# Fitting a minibinder to the helical face of profilin

How can a small protein hold on to a surface where greasy and aromatic side chains lie among charged and polar ones? It has to cover the nonpolar patches while leaving each polar group either a partner or access to water. That is the problem posed by this site on profilin, an actin-binding protein, here from Parabasalia.

Target sequence: MSWTQFIDLLGTNITSAGIFRFDGESLAATKDFSITPEETVKLLDMYNKGSAFLSETFTFKGVEYSILRADSENIQMRYHSAGLMVSKCKSCFIFAYHTDRVQAQNCYEAVVHVANILRSYGY

Starting minibinder, 83 residues: SEEARRSRRMGEFLLDVLEIPSYRRSFTRRQYRELKAALRSPDPTADAKRYLERLIASRRPSVARTNLEKLLEILESGNFPPD

Co-folded model of the target and the binder:
């Protein structure tokens, strides 16, 4: 299964998504979806800070998102009715964006389950 | 046998795929339970393929039917993460 096939499993539960290495290199992504090295560093730093990070925000493509919940693997973020969902695997992370036309819980669950599949194959 | 191991791994993979909301929503509660049972059977690939073919044949064109066809394509191609 190619990296693109993992993105395809997310289906209509996301608007845009990608799988990235920890330096921000794209392994697969939907059209025009990318993360900068600076955004990647900040995102990974959030995982290193643990629960103290919940009072902070994350800026992605100039938009400032509030952290709704986070654990060692999963960070869910919101800006109005849009959101971001990130799940950190052993060697990559899966990162998704949804508009108000997608339910946040569906995006959350889809990303979590695809990330679990990635982890089960050693990623 | 190698064929049996691949069938079991396919079953495990699709059990994980069925937790993804768009796939989970493509089934009634009964159908979801029955497909999971087929994926846990001694020959998950054959049993799940047979079940999905029956469901697809009975359905009108829809997003749910398209999702069933995507699952069947995975089963038929054997295109899932390598061992």
């Amino acid at each position: 299964m190619s990296w693109t096939q993992f993105i395809d499993l997310l289906g209509t539960n996301i608007t845009s998504a990608g799988i990235f290495r920890f330096d921000g290199e794209s392994l697969a992504a939907t059209k025009d979806f990318s993360i900068t090295p600076e955004e990647t560093v900040k995102l990974l730093d959030m995982y290193n800070k643990g629960s103290a990070f919940l009072s902070e925000t994350f800026t992605f493509k100039g938009v400032e998102y509030s952290i709704l919940r986070a654990d060692s693997e999963n960070i869910q973020m919101r800006y109005h009715s849009a959101g971001l969902m990130v799940s950190k695997c052993k060697s990559c992370f899966i990162f998704a964006y949804h508009t108000d036309r997608v339910q946040a819980q569906n995006c959350y669950e889809a990303v979590v389950h695809v990330a679990n599949i990635l982890r089960s194959y050693g990623y | 046998s190698e064929e049996a191991r691949r069938s079991r791994r396919m079953g495990e993979f699709l059990l994980d795929v069925l937790e993804i909301p768009s796939y989970r929503r493509s089934f009634t509660r009964r159908q979801y339970r029955e497909l999971k049972a087929a994926l846990r059977s001694p020959d998950p690939t054959a049993d799940a393929k047979r079940y999905l073919e029956r469901l697809i044949a009975s359905r009108r064109p829809s997003v749910a039917r398209t999702n069933l066809e995507k699952l069947l394509e995975i089963l038929e191609s054997g295109n899932f993460p390598p061992d």

All structures and binding changes described here come from a model's assessment of each variant's predicted interface, not from measurement.

Each round alters the current lead, meaning the best design so far, and its substitutions are kept only if the variant improves on that lead. Target residues are always identified as the target's or profilin's; all others belong to the binder.

## Helices 1 and 2 and the nearby loops

Round 1. P21, in helix 2, rests against target N106, E109 and A110. What does P21L do?

Prediction: It is computed to be strongly unfavorable, and the binder has no reliable placement. Proline's compact ring and restricted backbone may shape the start of this helix in a way leucine cannot.

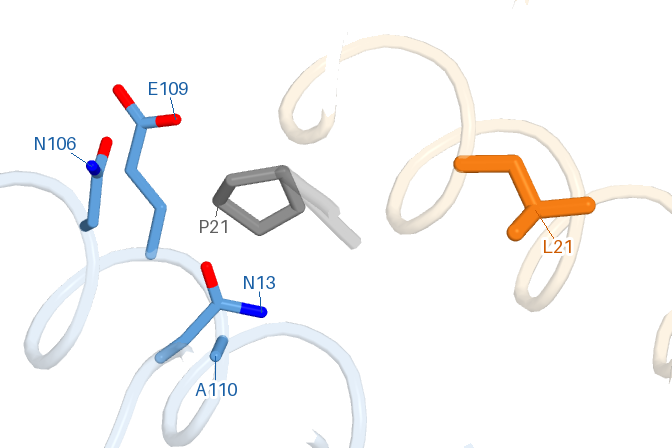
P21L laid onto the earlier pose near target N106, E109 and A110, with the old side chain gray, the new one orange and target residues blue. Each close-up shows one of several predicted models, with close polar atoms joined by dashes; the description keeps to bonds found in a majority of the models.

Round 2. V17 touches target L9, E19 meets target H113 through packing and a backbone hydrogen bond, and P81 lies against target M1, F6 and Y121. How does V17F/E19L/P81V fare?

Prediction: This variant is expected to be a much weaker binder. No dependable complex forms in the model, and the loss cannot be assigned to any one substitution.

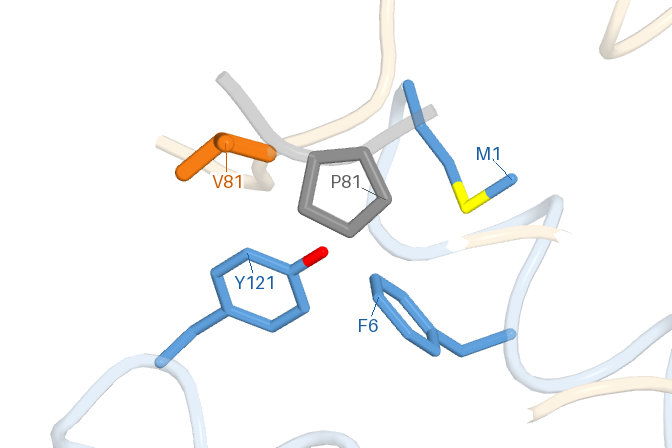
P81V beside target M1, F6 and Y121.

Round 3. D16, in helix 1, holds a negative charge against the target's nonpolar I117. What follows from D16F?

Prediction: The substitution is predicted to be very harmful, leaving the binding orientation uncertain. A hydrophobic neighbor does not guarantee room for a rigid ring, which may be the difficulty here.

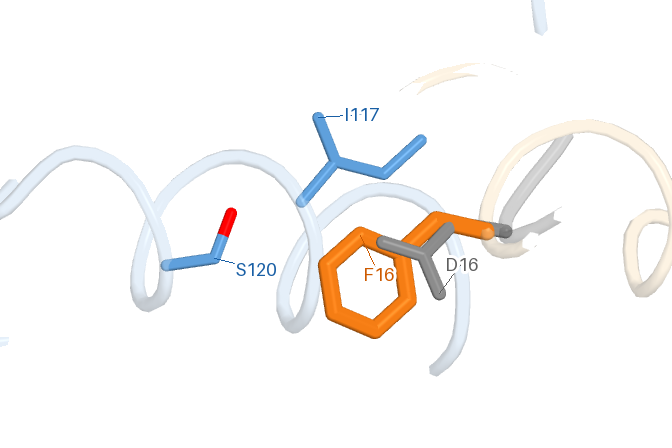
D16F near target I117 and S120.

Round 4. E19 ends helix 1 against target H113, while the loop residue F80 grazes target M1 and Y121. What is the effect of E19D/F80P?

Prediction: The pair is computed to be unfavorable. Aspartate shortens a side chain and proline constrains a loop, but without a trustworthy structure neither can be singled out.

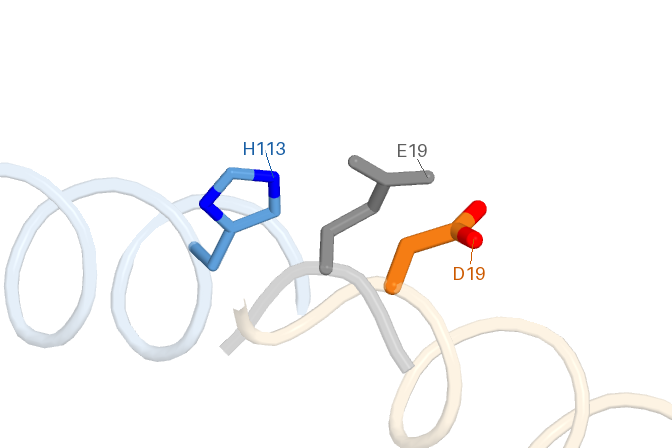
E19D next to target H113.

Round 5. In helix 2, R24 forms a salt bridge with target E109, and R25 hydrogen-bonds to target N13. Where does R24Q/R25L take the design?

Prediction: A far weaker binder is expected, with no settled position on profilin. Neutral glutamine cannot form a salt bridge and leucine's side chain cannot hydrogen-bond, so lost polar pairing is a plausible cause.

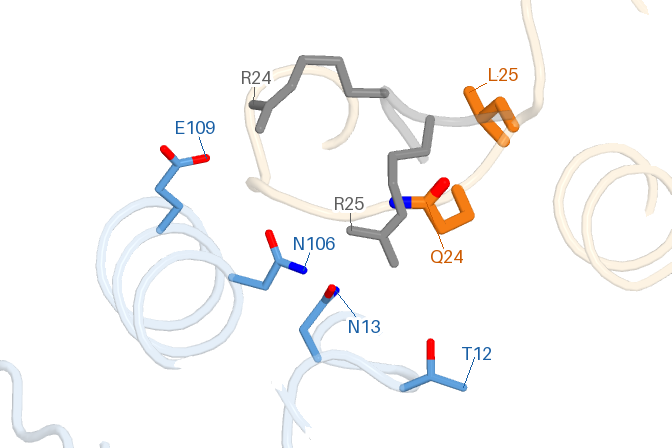
R24Q/R25L overlaid on the earlier pose, with target T12, N13, N106 and E109.

Round 6. R9 skims target Y121, while V17 packs against target L9 and Y23 just reaches it. What comes of R9N/V17I/Y23D?

Prediction: Together they are predicted to be highly harmful, and the docking becomes unreliable. Placing aspartate near a leucine could be costly, though either accompanying substitution might be responsible.

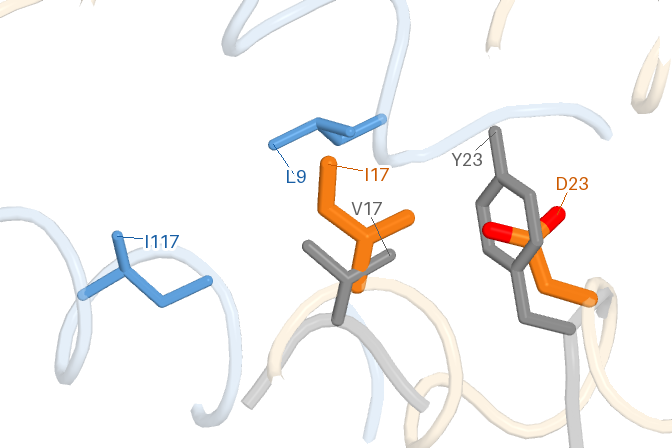
V17I/Y23D with target L9 and I117.

Round 7. The starting design is still the current lead, with D16 against target I117. What happens when D16K reverses the charge?

Prediction: The change is computed to be strongly favorable, and this variant becomes the current lead. K16 lies against target I117, S120 and Y121. Nearby, I20 and P21 take over from E19 in packing against target H113, Y23 settles onto target L9, and P21 leaves target A110. Lysine's flexible hydrocarbon stem can probably follow the surface while its charged tip stays in water, something neither aspartate nor phenylalanine offers.

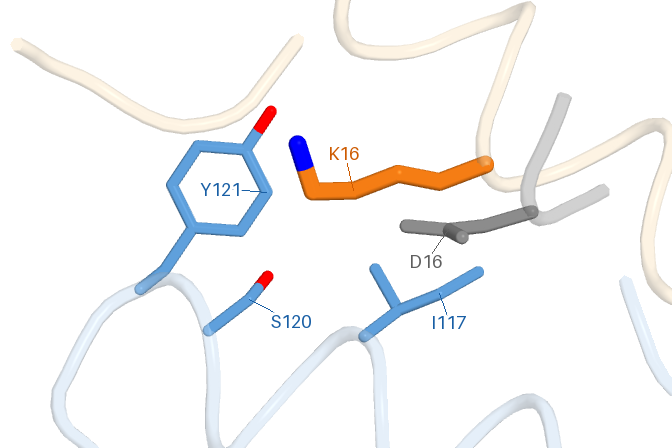
D16K alongside target I117, S120 and Y121.

## Around the target's L9, I117 and Y121

Round 8. F13, in helix 1, leans on target Y121, and I20, in the following loop, touches target L9, H113 and I117. How does F13Y/I20T compare?

Prediction: It is expected to be a much weaker binder, and no convincing arrangement emerges. Both substitutions bring hydroxyl groups to a largely nonpolar patch, where they may lose water without finding a partner.

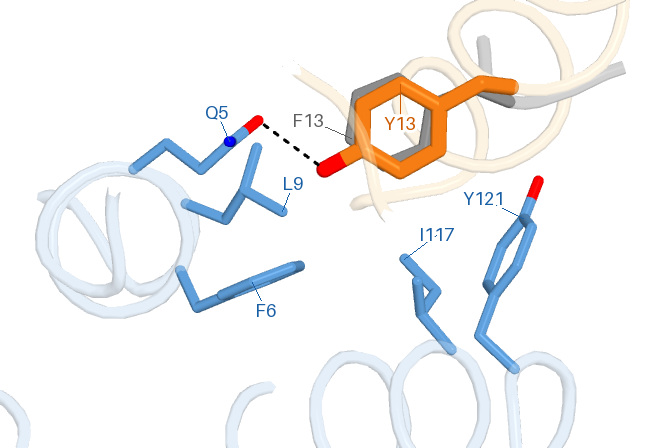
F13Y among target F6, L9, I117 and Y121.

Round 9. F13 contacts target Y121, S22 hydrogen-bonds to target N13, and P82 brushes target M1. What does F13Y/S22K/P82V bring?

Prediction: The combination is computed to be very unfavorable, with the binding geometry unresolved. F13Y recurs, but removing the serine hydroxyl or the proline ring could equally explain the result.

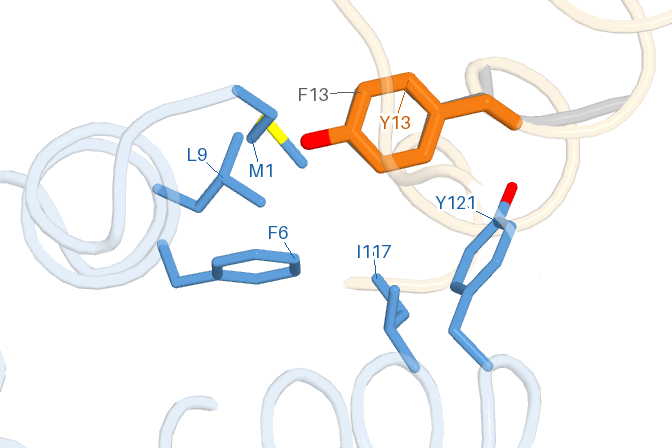
F13Y placed on the earlier pose, near target M1, F6, L9, I117 and Y121.

Round 10. Y23 sits against target L9. K70, in helix 5, lightly touches target D8, as F80 does target M1 and Q5. What about Y23W/K70Y/F80Y?

Prediction: This set is predicted to be severely harmful, and the model cannot place the binder with confidence. Tryptophan's bulk or the loss of a positive charge near target D8 might contribute.

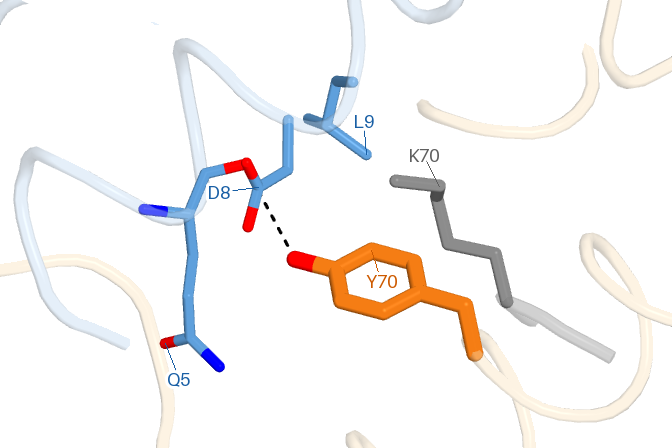
K70Y beside target Q5, D8 and L9.

Round 11. K16 spans target I117, S120 and Y121, I20 meets target L9, H113 and I117, and R25 now forms a salt bridge with target E109. How does K16R/I20V/R25Y turn out?

Prediction: A much weaker binder is expected, lacking any well-defined fit. Tyrosine cannot keep the salt bridge, and the two conservative substitutions may matter too, since arginine has a broader tip and valine a shorter reach.

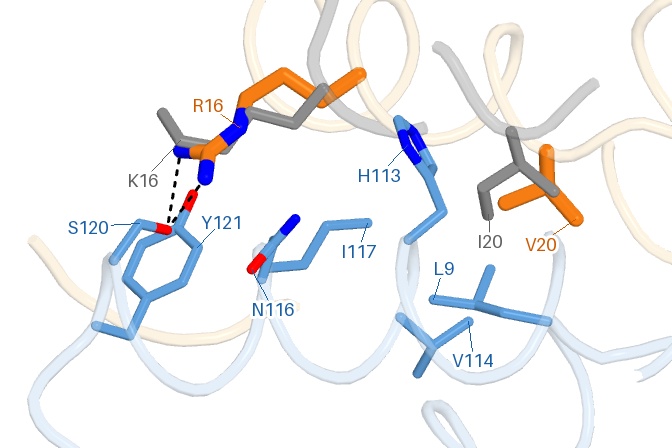
K16R/I20V facing target L9, H113, I117, S120 and Y121.

## The binder's C-terminal loop and the adjoining helices

Round 12. R9 has no stable contact with profilin, while P81 rests on target M1, F6 and Y121. What is the result of R9A/P81M?

Prediction: The pair is predicted to be helpful, and both join K16 in the current lead. M81 packs against target Y121 and Y123, while A9 only grazes target Y121. F13 gains target M1 and F6, and F80 gains target Y121, although R25 loses its salt bridge. Flexible methionine may suit the two aromatic rings, but its effect is not separated from that of R9A.

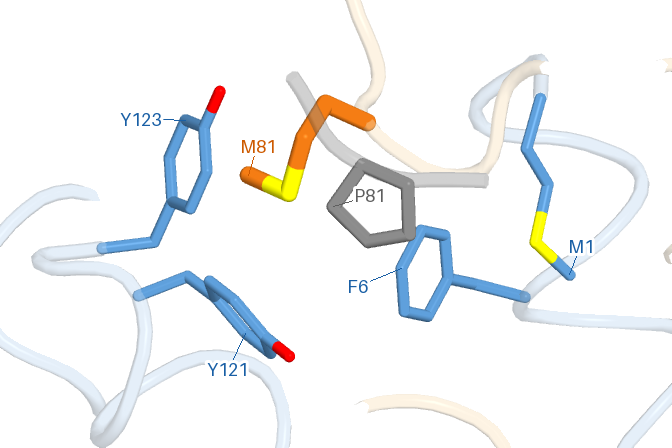
P81M with target M1, F6, Y121 and Y123.

Round 13. S22 hydrogen-bonds to target N13, V63 in helix 5 makes no lasting contact, and F80 lies on target M1 and Y121. Which way does S22G/V63A/F80Y move the design?

Prediction: It is computed to be unfavorable. G22 loses the hydrogen bond, A63 stays out of contact, and Y80 retains only target Y121, which K16 lets go. I20 and P21 gain target V114 and A110, respectively, but that apparently does not repay the losses.

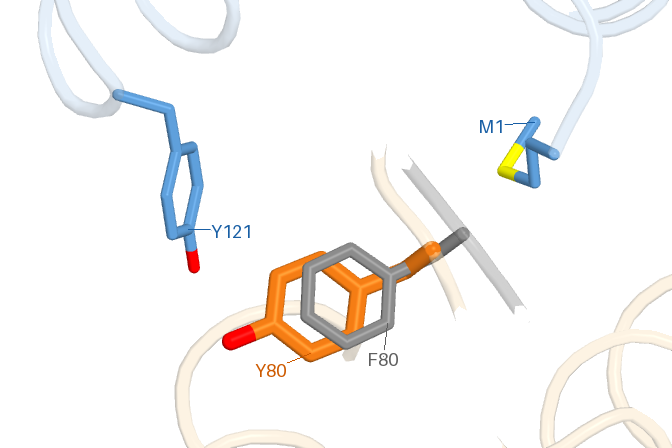
F80Y near target M1 and Y121.

Round 14. Y23 touches target L9, N79 shares a backbone hydrogen bond with target M1, and F80 covers target M1 and Y121. What does Y23I/N79Y/F80Y do?

Prediction: This variant is expected to be a stronger binder and becomes the current lead. I23 makes no steady contact, Y79 packs against target Y121, and the backbones of G78 and Y80 both bond to that of target M1. K70 also gains target D8, and D83 a backbone hydrogen bond to target R21. The loop seems to have shifted into a better alignment. F80Y was also part of round 13, so its value may depend on its neighbors.

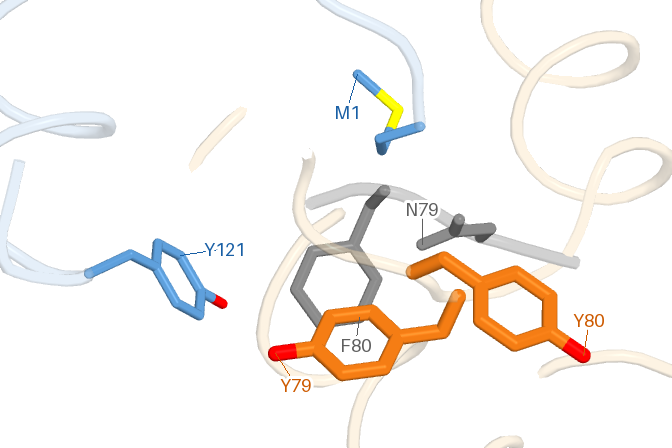
N79Y/F80Y by target M1 and Y121, with the old binder laid onto the new pose.

Round 15. V17 contacts target L9. P82 now nestles among target W3, F6 and Y123, with a backbone hydrogen bond to that tyrosine. How does V17I/P82V fare?

Prediction: The pair is predicted to be very harmful. I17 still touches target L9, V82 trades target F6 for target S2, and M81 picks up target F6. However, backbone hydrogen bonds disappear between G78 and target M1, and between D83 and target W3 and R21. Proline probably helps hold the loop in its bonding shape, though V17I may share the blame.

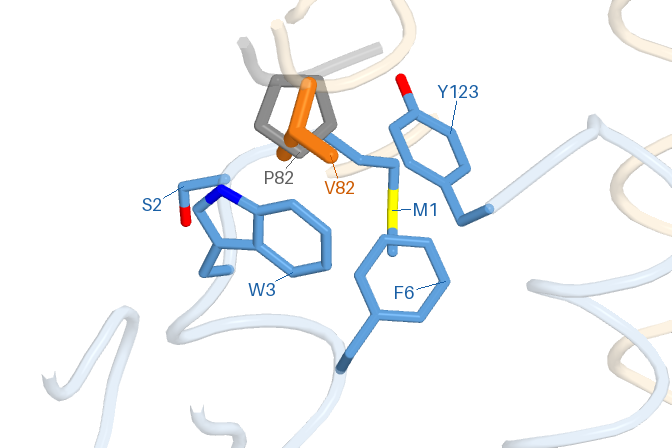
P82V among target S2, W3, F6 and Y123.

## Helices 1 and 5 against profilin's terminal helices

Round 16. I20 bridges target L9 and I117, while E73 in helix 5 just reaches target Q5. What follows from I20V/E73Y?

Prediction: The result is computed to be strongly unfavorable, with no credible docked structure. Each variant that shortens I20 has fared badly, suggesting that its reach matters, although none changes it alone.

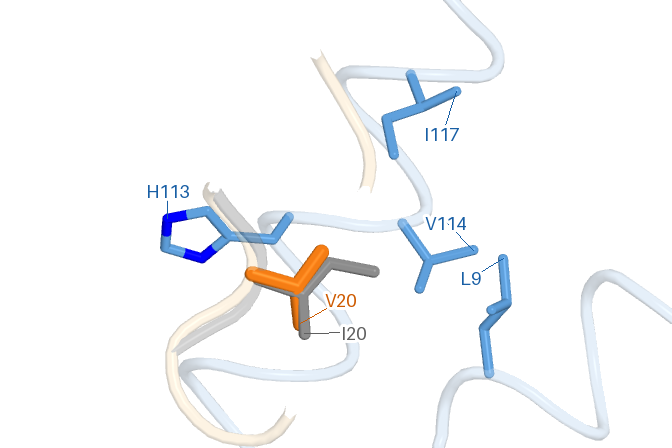
I20V superimposed on the earlier pose, with target L9, H113, V114 and I117.

Round 17. K16 lies along target I117 and Y121, and S77 in helix 5 skims target M1 and Q5. What is the effect of K16Q/S77L?

Prediction: A weaker binder is expected. Q16 keeps target I117 and hydrogen-bonds to target S120 but leaves target Y121, and L77 finds no stable partner. M81 gains target F6, while I20, K70 and G78 lose their contacts with target I117, D8 and M1, respectively. The new hydrogen bond seems insufficient to offset this wider loosening.

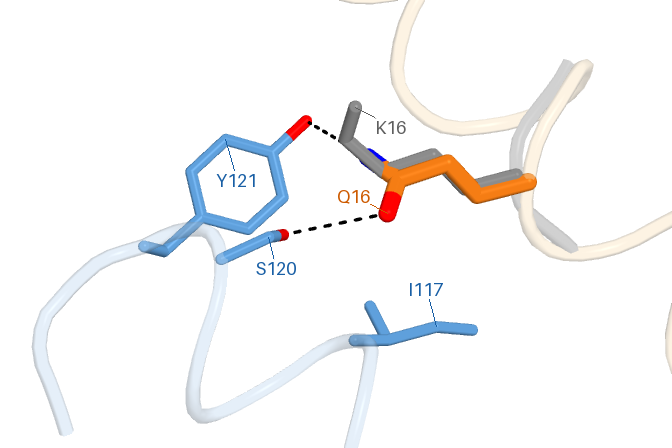
K16Q beside target I117, S120 and Y121.

Round 18. F13 is surrounded by target M1, F6, I117 and Y121, and Y79 also touches target Y121. How does F13M/Y79H compare?

Prediction: The pair is computed to be favorable and is carried into the current lead. M13 keeps target M1 and Y121, H79 only brushes target M1, and M81 gains target F6. Both substituted residues touch less than before, so the contacts do not readily explain the improvement.

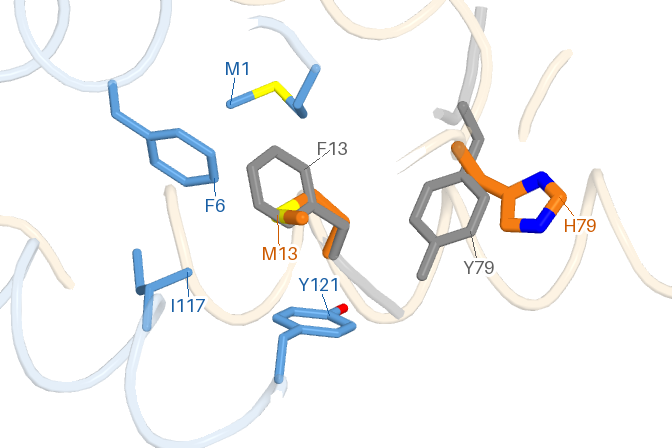
F13M/Y79H with target M1, F6, I117 and Y121.

Round 19. E12 in helix 1 makes glancing contact with target Y121, as S77 does with target M1 and Q5. What comes of E12I/S77A?

Prediction: These substitutions are predicted to be harmful and are not kept. I12 still only grazes target Y121, A77 grazes target Q5, and G78 loses its backbone bond to target M1. Serine may support the turn out of helix 5, since both variants replacing it lose that bond, but neither isolates it.

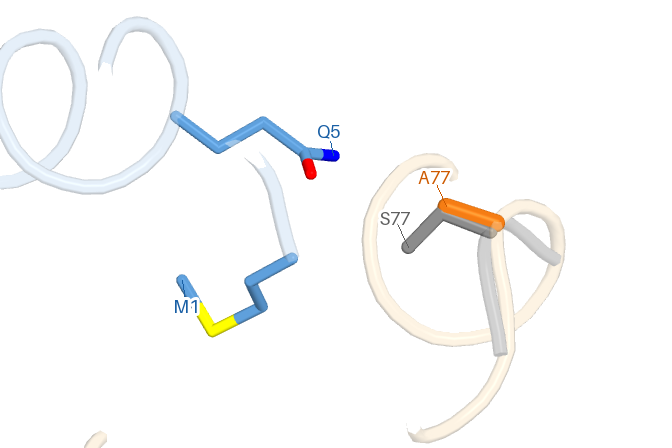
S77A near target M1 and Q5.

## The whole interface

The best design is the one from round 18, carrying R9A/F13M/D16K/Y23I/N79H/F80Y/P81M. It is expected to be a much stronger binder than the start, and its interface is modelled with confidence.

Final sequence: SEEARRSRAMGEMLLKVLEIPSIRRSFTRRQYRELKAALRSPDPTADAKRYLERLIASRRPSVARTNLEKLLEILESGHYMPD

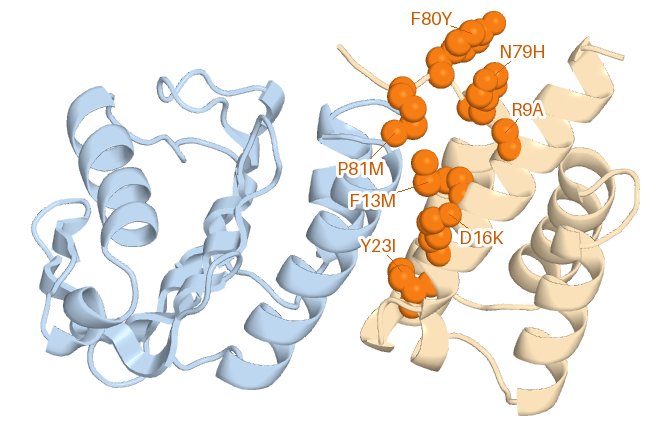
The final complex, with profilin pale blue, the binder pale orange and side chains that differ from the start shown as orange spheres.

The predictions favor aliphatic and flexible side chains over profilin's nonpolar patch. The clearest case is lysine at binder position 16, lying across target I117, S120 and Y121, because it is the only improvement made by a lone substitution. Around it, M13 covers target M1 and Y121, V17 and I20 cover target L9, I20 also reaches target I117, and I74 meets target M1 and L9. At the edges, E19 and P21 engage target H113, S22 hydrogen-bonds to target N13, and K70 bonds to the backbone of target D8.

They also favor a C-terminal loop that combines packing with backbone hydrogen bonds. M81 and P82 together supply nonpolar surface for target W3, F6, Y121 and Y123, while G78 and Y80 pair with the backbone of target M1, and D83 bonds to target W3 and R21.

The substitutions most clearly disfavored are phenylalanine at position 16 and leucine at position 21. With less certainty, because they come only in combinations, the predictions also argue against enlarging V17, shortening I20, putting tyrosine at position 13, and replacing E19, S22, R25, S77 or P82.